Scientist: The site includes the lysine that carries the lipoyl group in glycine cleavage system H protein, our target. The target sequence is: MEVLEGLYYSKDHEWVKVEGDKAYIGITDYAQHSLGNIVYIELPEVGAELSAGDVLGVVESVKAASDVYTPVDGKVLEVNNAIVDDPSLVNNDPYGSWMALVELKDKSQLDNLMTAEEYKKFLDEE

The binder is a nanobody, starting as: QLQLVETGGGLVKPGGSLRLSCVVSGFNFDFYAMAWVRQAPGKELEWVSSIGDGGRRTYYEDSVKGRFTISTDNAKNTLYLQMSSLKPEDTAVYYCARLLISAYSSTELISHWGQGTQVTVSS

Computed backbone of the complex, before any changes:
């Protein structure tokens, strides 16, 4: 399973890419592989105020449905409508297939997330 | 090493209650989504309920909503299913399961499961 360097990772298999005061959020290669062929994605509304642990969206595959949680507080600035139109993008390029861009409220929350090295170790424990 | 052990099944009359327990060992219980699944005689495995990591998010199959409650006790490494208002249609072997990821409405993401406990609802 691919783990991209320079991102933050949650125990729920979400990734966070920080760019200044903003962050992109998506699901990891492990998550898309576990789910199988993704056929439906639900994204949050632009402008939604999310708290860490809130549902960011839903990803549905031929196997199952899974809620995706935001690892951080933030206001939703943008959503990636390309993956709504073609959910298989998440299977093909999970780290390019972000779900939401949020305005970060509290960067100290990143201290609760794993580095790529820690996430690799976490996956090996499964 | 990794074990899931179900207990608490038995024979109960319609309208009755049971609490199933699943004691786990060999992994950090707090970090994994868990589920209860069941199999009635001659039927396919059916997802009943899931609980996300940390015990906060719960999901239920429509026919058990309001009657069953999934919960965890992390100090005891135990997953529970409190069943009430039991119906003959709830008769099945119930399995405790660890999921690959937090998911619902499916039995296909099970990484590990126990040997099951029989629940029989009969007059």
């Amino acid at each position: 399973m691919e783990v991209l360097e320079g991102l933050y990772y949650s125990k729920d298999h979400e990734w966070v890419k920080v760019e200044g005061d903003k962050a992109y959020i998506g699901i990891t290669d492990y998550a898309q592989h576990s789910l199988g062929n993704i056929v439906y994605i639900e994204l949050p509304e632009v402008g939604a105020e999310l708290s860490a642990g809130d549902v960011l969206g839903v990803v549905e595959s031929v196997k199952a449905a899974s809620d995706v949680y935001t690892p951080v507080d933030g206001k939703v600035l943008e959503v990636n409508n390309a993956i709504v139109d073609d959910p298989s993008l998440v299977n093909n390029d999970p780290y390019g297939s972000w779900m939401a861009l949020v305005e970060l409220k509290d960067k100290s929350q990143l201290d609760n997330l794993m580095t790529a090295e820690e996430y690799k170790k976490f996956l090996d424990e499964e | 090493q990794l074990q899931l052990v179900e207990t608490g099944g038995g024979l109960v009359k319609p309208g009755g209650s049971l609490r199933l327990s699943c004691v786990v060992s060999g992994f950090n219980f707090d970090f994994y989504a868990m589920a209860w699944v069941r199999q009635a005689p001659g039927k396919e495995l059916e997802w009943v309920s899931s609980i996300g990591d940390g015990g906060r998010r719960t999901y239920y199959e429509d026919s058990v909503k309001g009657r069953f409650t999934i919960s965890t006790d992390n100090a005891k490494n135990t997953l529970y299913l409190q069943m009430s208002s039991l119906k003959p249609e709830d008769t099945a072997v119930y399995y405790c399961a660890r999921l690959l990821i937090s998911a619902y409405s499916s039995t296909e993401l099970i990484s590990h499961w126990g040997q099951g406990t029989q629940v029989t609802v009969s007059s």

How should I read the outcomes?

Colleague: Every structure and outcome reflects a prediction of the interface, with no experiment behind it. Residues are numbered sequentially along each chain, not by an antibody scheme.

Scientist: What does S106->E do in the binder's CDR3?

Colleague: It scores far below the starting design. S106 hydrogen bonds to the backbone of target K63 and rests against A64, whereas the mutant cannot be placed reliably. A longer, charged side chain probably fits poorly so near the target backbone.

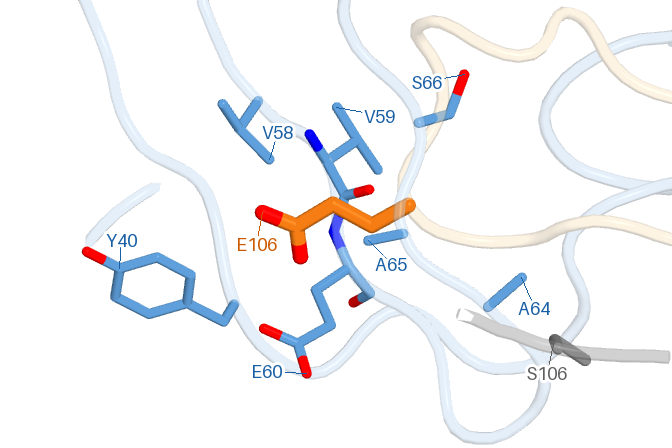
S106->E is overlaid on the earlier pose, with the old side chain gray, the new one orange, and target residues including E60, A64 and A65 blue. Dashes in these pictures mark polar contacts in a single prediction; the text counts only contacts that most of the models share.

Scientist: And A103->I, in the same loop?

Colleague: Computed binding goes down sharply. The alanine only grazes target A64 and A65, and with isoleucine the pose becomes uncertain. Light contact need not mean there is room for a branched side chain.

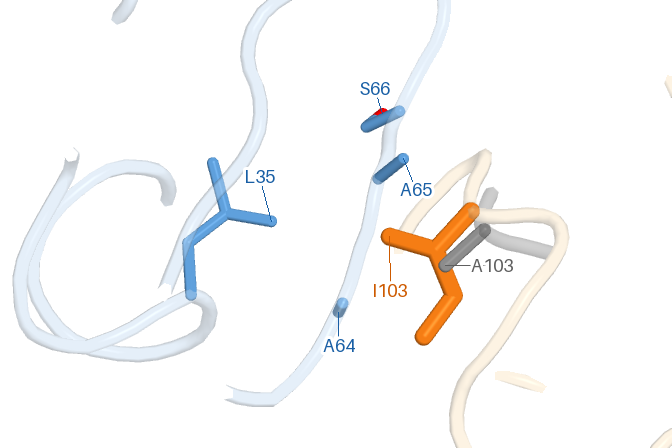
A103->I is shown with target L35, A64, A65 and S66.

Scientist: What about G55->R in CDR2 with L100->K in CDR3?

Colleague: The mutant scores about level with the start and is not kept. Binder position 55 makes no lasting contact either way. K100 retains the backbone hydrogen bond to target Y30 but loses leucine's packing against S34, which binder L109 now touches, perhaps compensating.

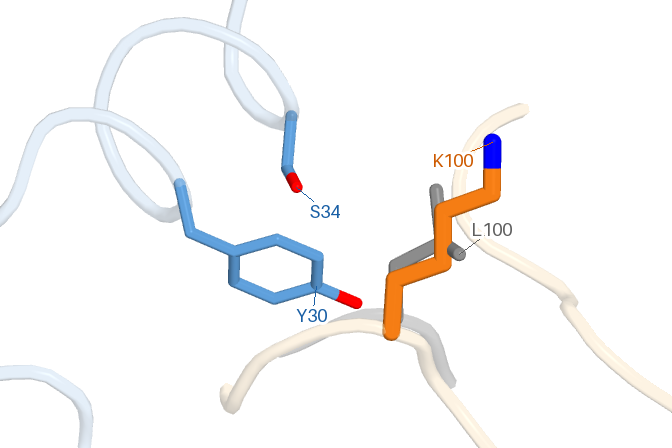
L100->K is shown beside target Y30 and S34.

Scientist: How do R57->K in CDR2 and L109->F in CDR3 fare?

Colleague: The calculation disfavors them. R57 hydrogen bonds to the backbone of target G53 and lies against Y69, while binder L109 covers target K63 and A64. The substitutions preserve charge and hydrophobicity, yet no dependable pose emerges, and either could be responsible.

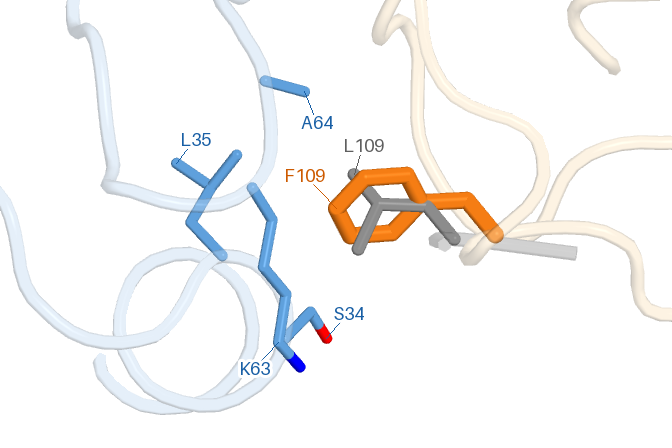
L109->F appears with target S34, L35, K63 and A64.

Scientist: Suppose F31->L in CDR1 comes with I101->V and S102->R in CDR3?

Colleague: That scores far below the start. Originally, F31 touches target K11 and F122, I101 nestles among target H13, Y30, S34 and L35, and the S102 backbone bonds to target S66. The mutant's placement is too uncertain to say which contact suffers.

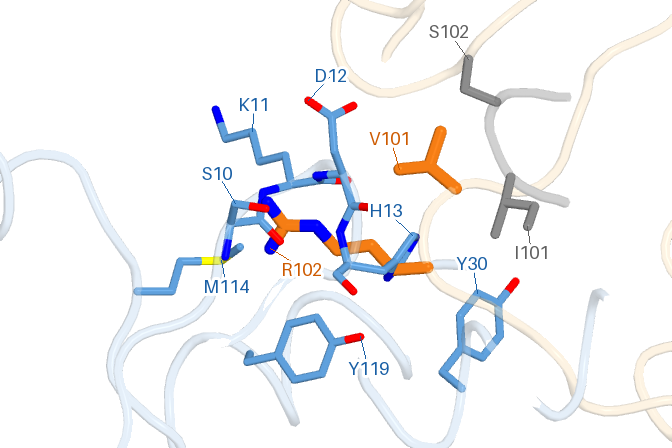
I101->V and S102->R are overlaid on the earlier pose near target K11, D12, H13 and Y30.

Scientist: What about S102->P with E108->D, both in CDR3?

Colleague: Computed binding is essentially unchanged, so the starting design stays. Proline keeps the backbone bond to target S66 and adds packing against D12, while the shorter acid at 108 nearly loses touch with target K63. A gain and a loss may cancel.

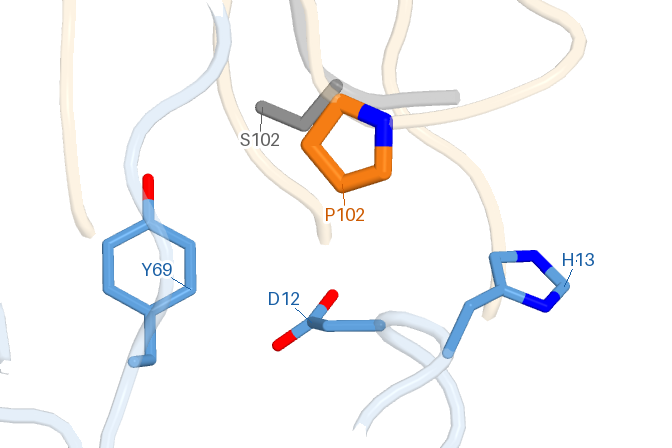
S102->P is shown with target D12, H13 and Y69.

Scientist: And A103->D?

Colleague: It scores below the start. Alanine's light touch on target A64 and A65 gives way to an unsettled pose. With an acid and a hydrophobe both disfavored, size looks like the common problem.

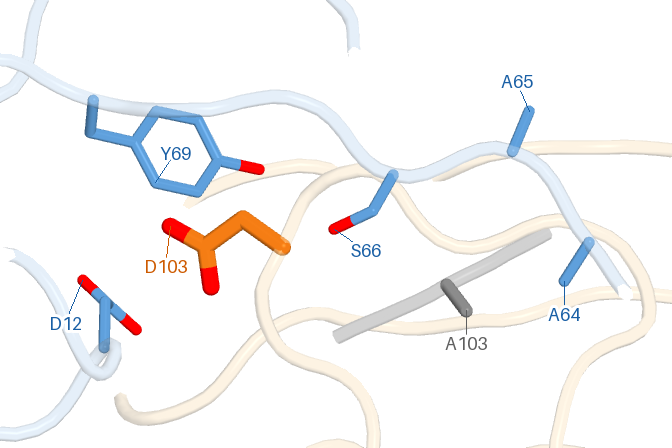
A103->D is overlaid on the earlier pose beside target A64, A65 and S66.

Scientist: What happens with F31->W, D53->K and L100->Y, one in each CDR?

Colleague: Computed binding goes down steeply. Binder D53 sits near target D12, a like charge, so lysine might seem helpful. But larger rings also replace F31, against target K11 and F122, and L100, against target S34. Crowding is plausible, though there is no trustworthy pose to confirm it.

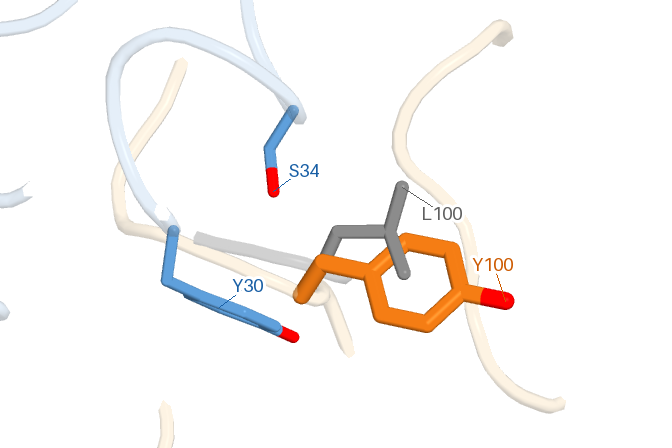
L100->Y appears beside target Y30 and S34.

Scientist: And I101->M together with S102->P?

Colleague: This pair is favored, and the mutant becomes the best design so far. Methionine keeps target L35 but trades H13, Y30 and S34 for A31 and S66. Proline lies against target D12, D67 and Y69, retains the S66 bond and adds a backbone-to-backbone hydrogen bond with D67. Binder D53 also gains a salt bridge to target K11, and binder L109 reaches target S34. A flexible hydrophobe beside a rigid proline may seat the loop better, but neither earns the credit alone.

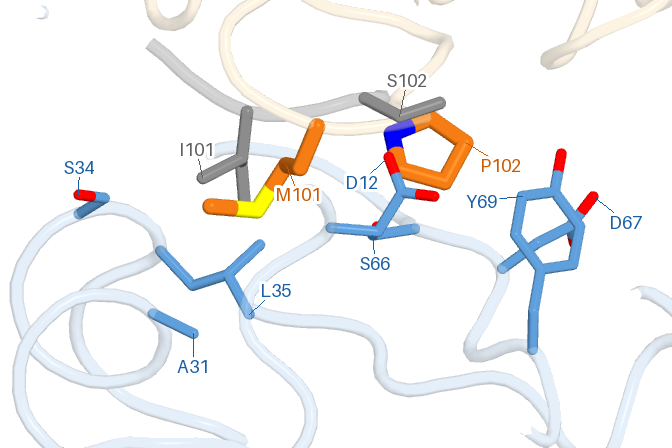
I101->M and S102->P are shown with target D12, A31, L35, S66, D67 and Y69.

Scientist: On that background, what does Y104->S do in CDR3?

Colleague: It scores far below the best design so far. Y104 pairs its backbone with target A65 and packs along A65 and S66. Serine could make the same backbone bond, yet the pose becomes unreliable, suggesting that the ring holds this stretch in place.

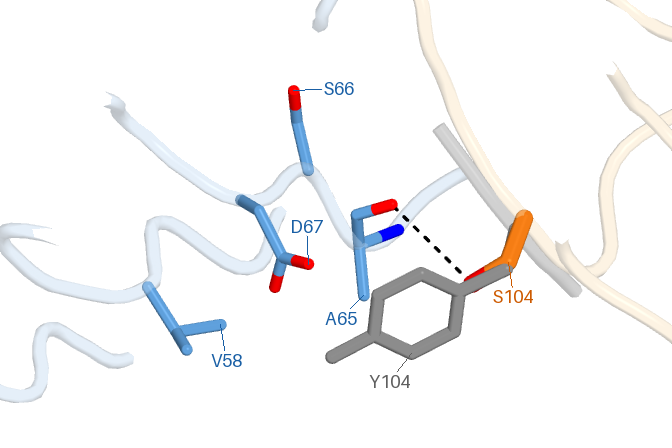
Y104->S appears with target V58, A65, S66 and D67.

Scientist: How about Y59->A in CDR2 with A103->W?

Colleague: The calculation strongly disfavors it. Y59->A removes a ring that packs against and hydrogen bonds to target D67, while tryptophan adds bulk where alanine just brushes target A65 and S66. No convincing pose results, and either substitution could explain that.

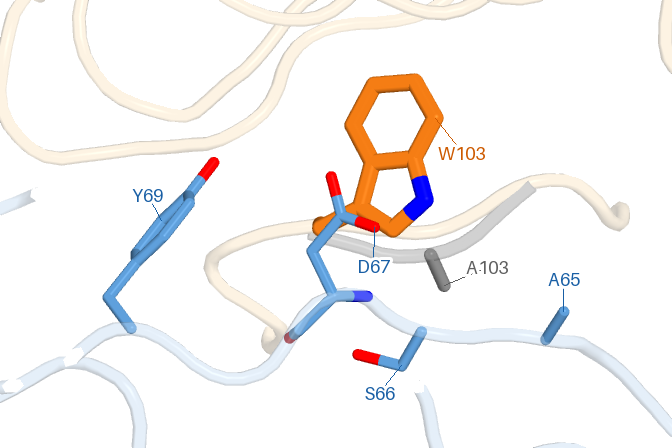
A103->W is overlaid on the earlier pose near target A65, S66, D67 and Y69.

Scientist: What of F29->L and F31->L in CDR1, plus G55->R?

Colleague: Computed binding goes up greatly, and all three are carried forward. Position 29 has no stable target contact before or after, and L31 keeps phenylalanine's packing and backbone bond with target K11. Unlike glycine, R55 hydrogen bonds to the backbone of target A52 and forms a salt bridge with D54. That is an appealing explanation, but the substitution is not isolated, and the same arginine found no steady partner in the earlier mutant with L100->K.

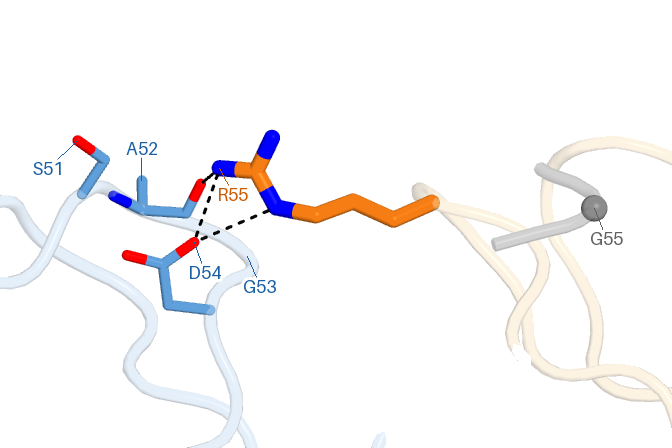
G55->R is shown near target A52, G53 and D54, with the old binder overlaid on the new pose.

Scientist: And D53->K with P102->K?

Colleague: The mutant scores far below the best design so far. Both lysines find salt bridges, K53 with target D12 and K102 with target E14. However, the old bridge to target K11 and proline's backbone bonds to target S66 and D67 disappear. So do the bonds from binder L31 to target K11 and from binder R55 to target A52. New charge pairs apparently cannot repay that disruption.

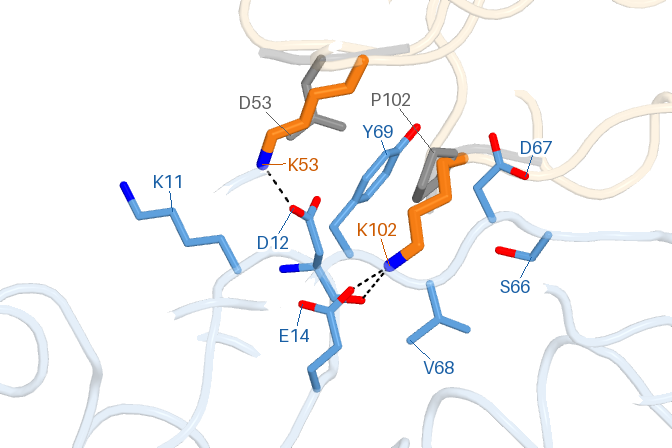
P102->K and D53->K appear with target K11, D12, E14, D67 and Y69.

Scientist: What does D53->G do alone?

Colleague: It scores above the best design so far and is kept. Aspartate bridged to target K11 and contacted Y69, but sat close to the negative D12. Glycine hardly touches D12 or Y69, while the binder's G54 backbone now bonds to D12 and its Y32 meets target F122. Relief of repulsion may outweigh the costs, which include lost backbone bonds to target K11 and D67, and binder R56 approaching the positive K11.

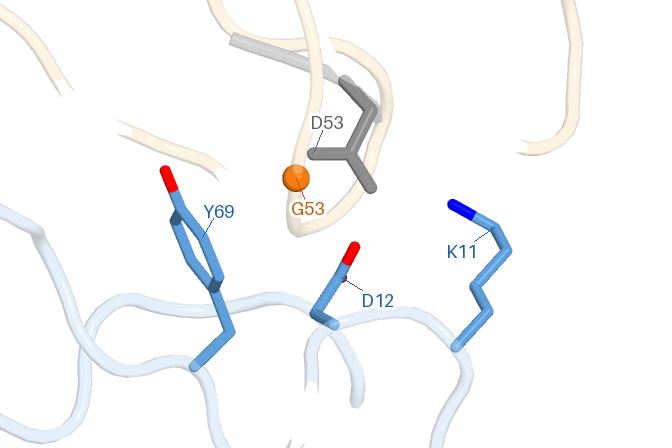
D53->G is shown with target K11, D12 and Y69.

Scientist: What about G53->Y, G54->H and E108->R in the binder?

Colleague: They are heavily disfavored, leaving no reliable pose. Rings replace two glycines lying close to target D12, and a positive side chain replaces the glutamate against target K63. Crowding, repulsion or both could be at work.

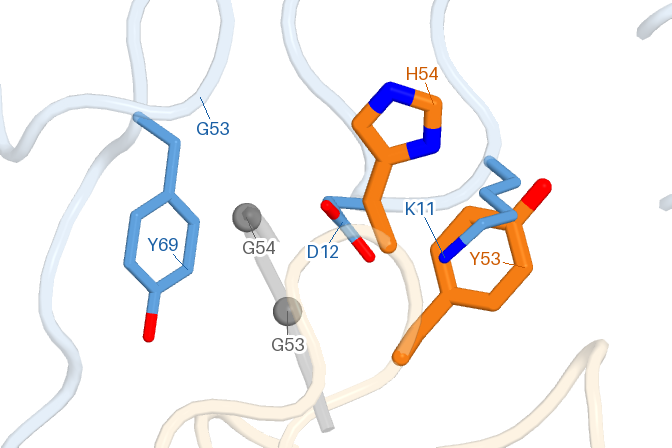
G54->H and G53->Y are overlaid on the earlier pose near target K11, D12 and Y69.

Scientist: And P102->D with S106->E?

Colleague: Computed binding goes far down, and the placement is uncertain. An acid replaces the proline against target D12, inviting repulsion. But S106->E, at the contact with target K63 and A64, was already very costly alone, so the aspartate's share is unknown.

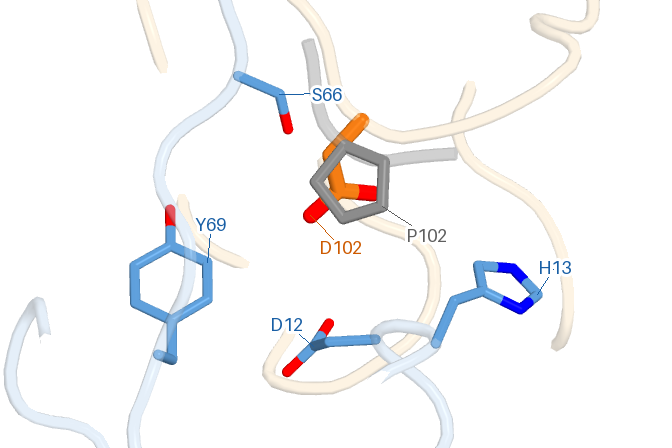
P102->D appears with target D12, H13, S66 and Y69.

Scientist: How does L100->S fare?

Colleague: It scores below the best design so far. The backbone bond to target Y30 survives, but packing against S34 is lost, and a new salt bridge from binder R98 to target E126 does not make up for it. Since lysine was tolerated here in a paired mutant, a long side chain may be what helps.

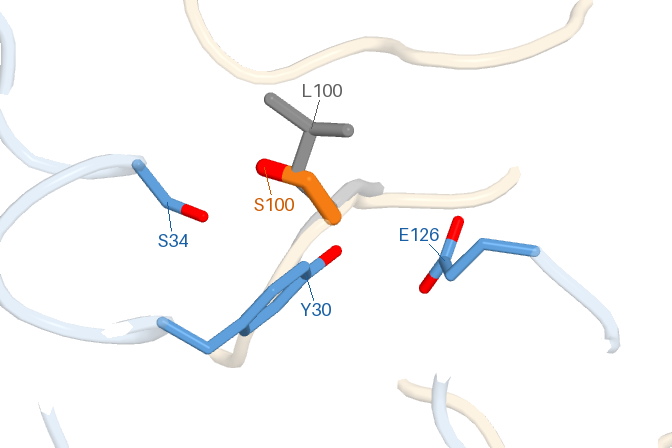
L100->S is shown with target Y30, S34 and E126.

Scientist: And R57->Y?

Colleague: The calculation disfavors it. Tyrosine keeps the bond to the backbone of target G53 and the contact with Y69, but loses arginine's packing against V55 and salt bridge to D54. Binder R55 loses its bridge to target D54 too. The acidic patch seems to suit arginine, and the earlier lysine mutant hints, inconclusively, that charge alone is insufficient.

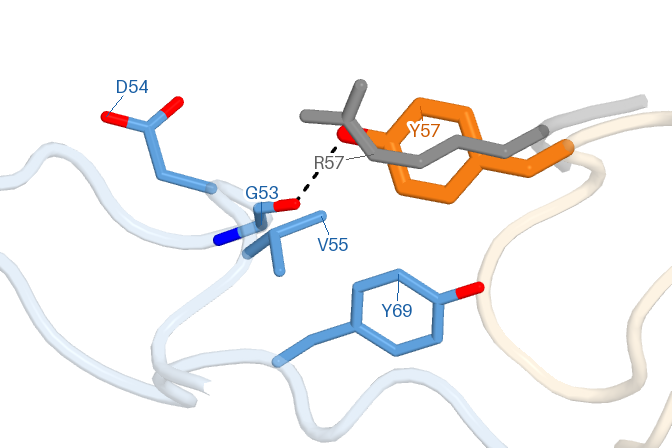
R57->Y appears with target G53, D54, V55 and Y69.

Scientist: Which design comes out best overall?

Colleague: The one carrying F29->L, F31->L, D53->G, G55->R, I101->M and S102->P. It scores far above the start, with a confidently predicted interface. Its sequence is: QLQLVETGGGLVKPGGSLRLSCVVSGFNLDLYAMAWVRQAPGKELEWVSSIGGGRRRTYYEDSVKGRFTISTDNAKNTLYLQMSSLKPEDTAVYYCARLLMPAYSSTELISHWGQGTQVTVSS

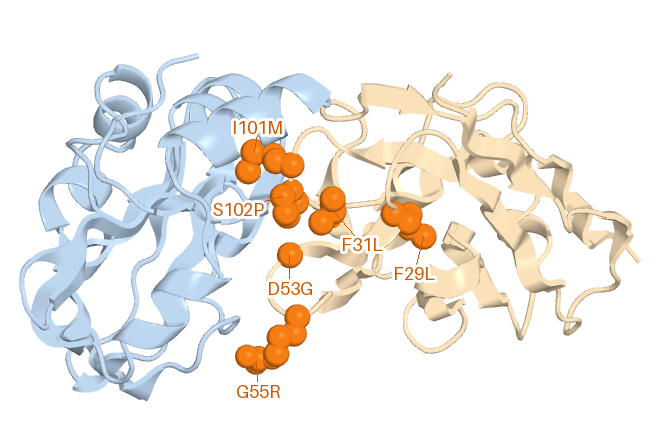
The whole final complex shows the target in pale blue, the binder in pale orange, and side chains that differ from the start as orange spheres.

Scientist: So what does this target want from a binder?

Colleague: The predictions favor a CDR3 fitted closely along target K63 to D67, with proline at 102, a small alanine at 103, an aromatic ring at 104 and a short, polar serine at 106. Binder E108 and L109 rest on target K63, while the hydrophobic L100 and M101 meet the target helix spanning Y30 to L35. In CDR2, they favor arginines at 55 and 57 facing target D54, tyrosine at 59 bonding to target D67 and Y69, and glycines at 53 and 54 beside target D12. Several of these preferences rest only on combined substitutions.

They disfavor enlarging 103, putting glutamate at 106, trimming 100 or 104 to serine, and gaining salt bridges at the expense of backbone hydrogen bonds and close packing.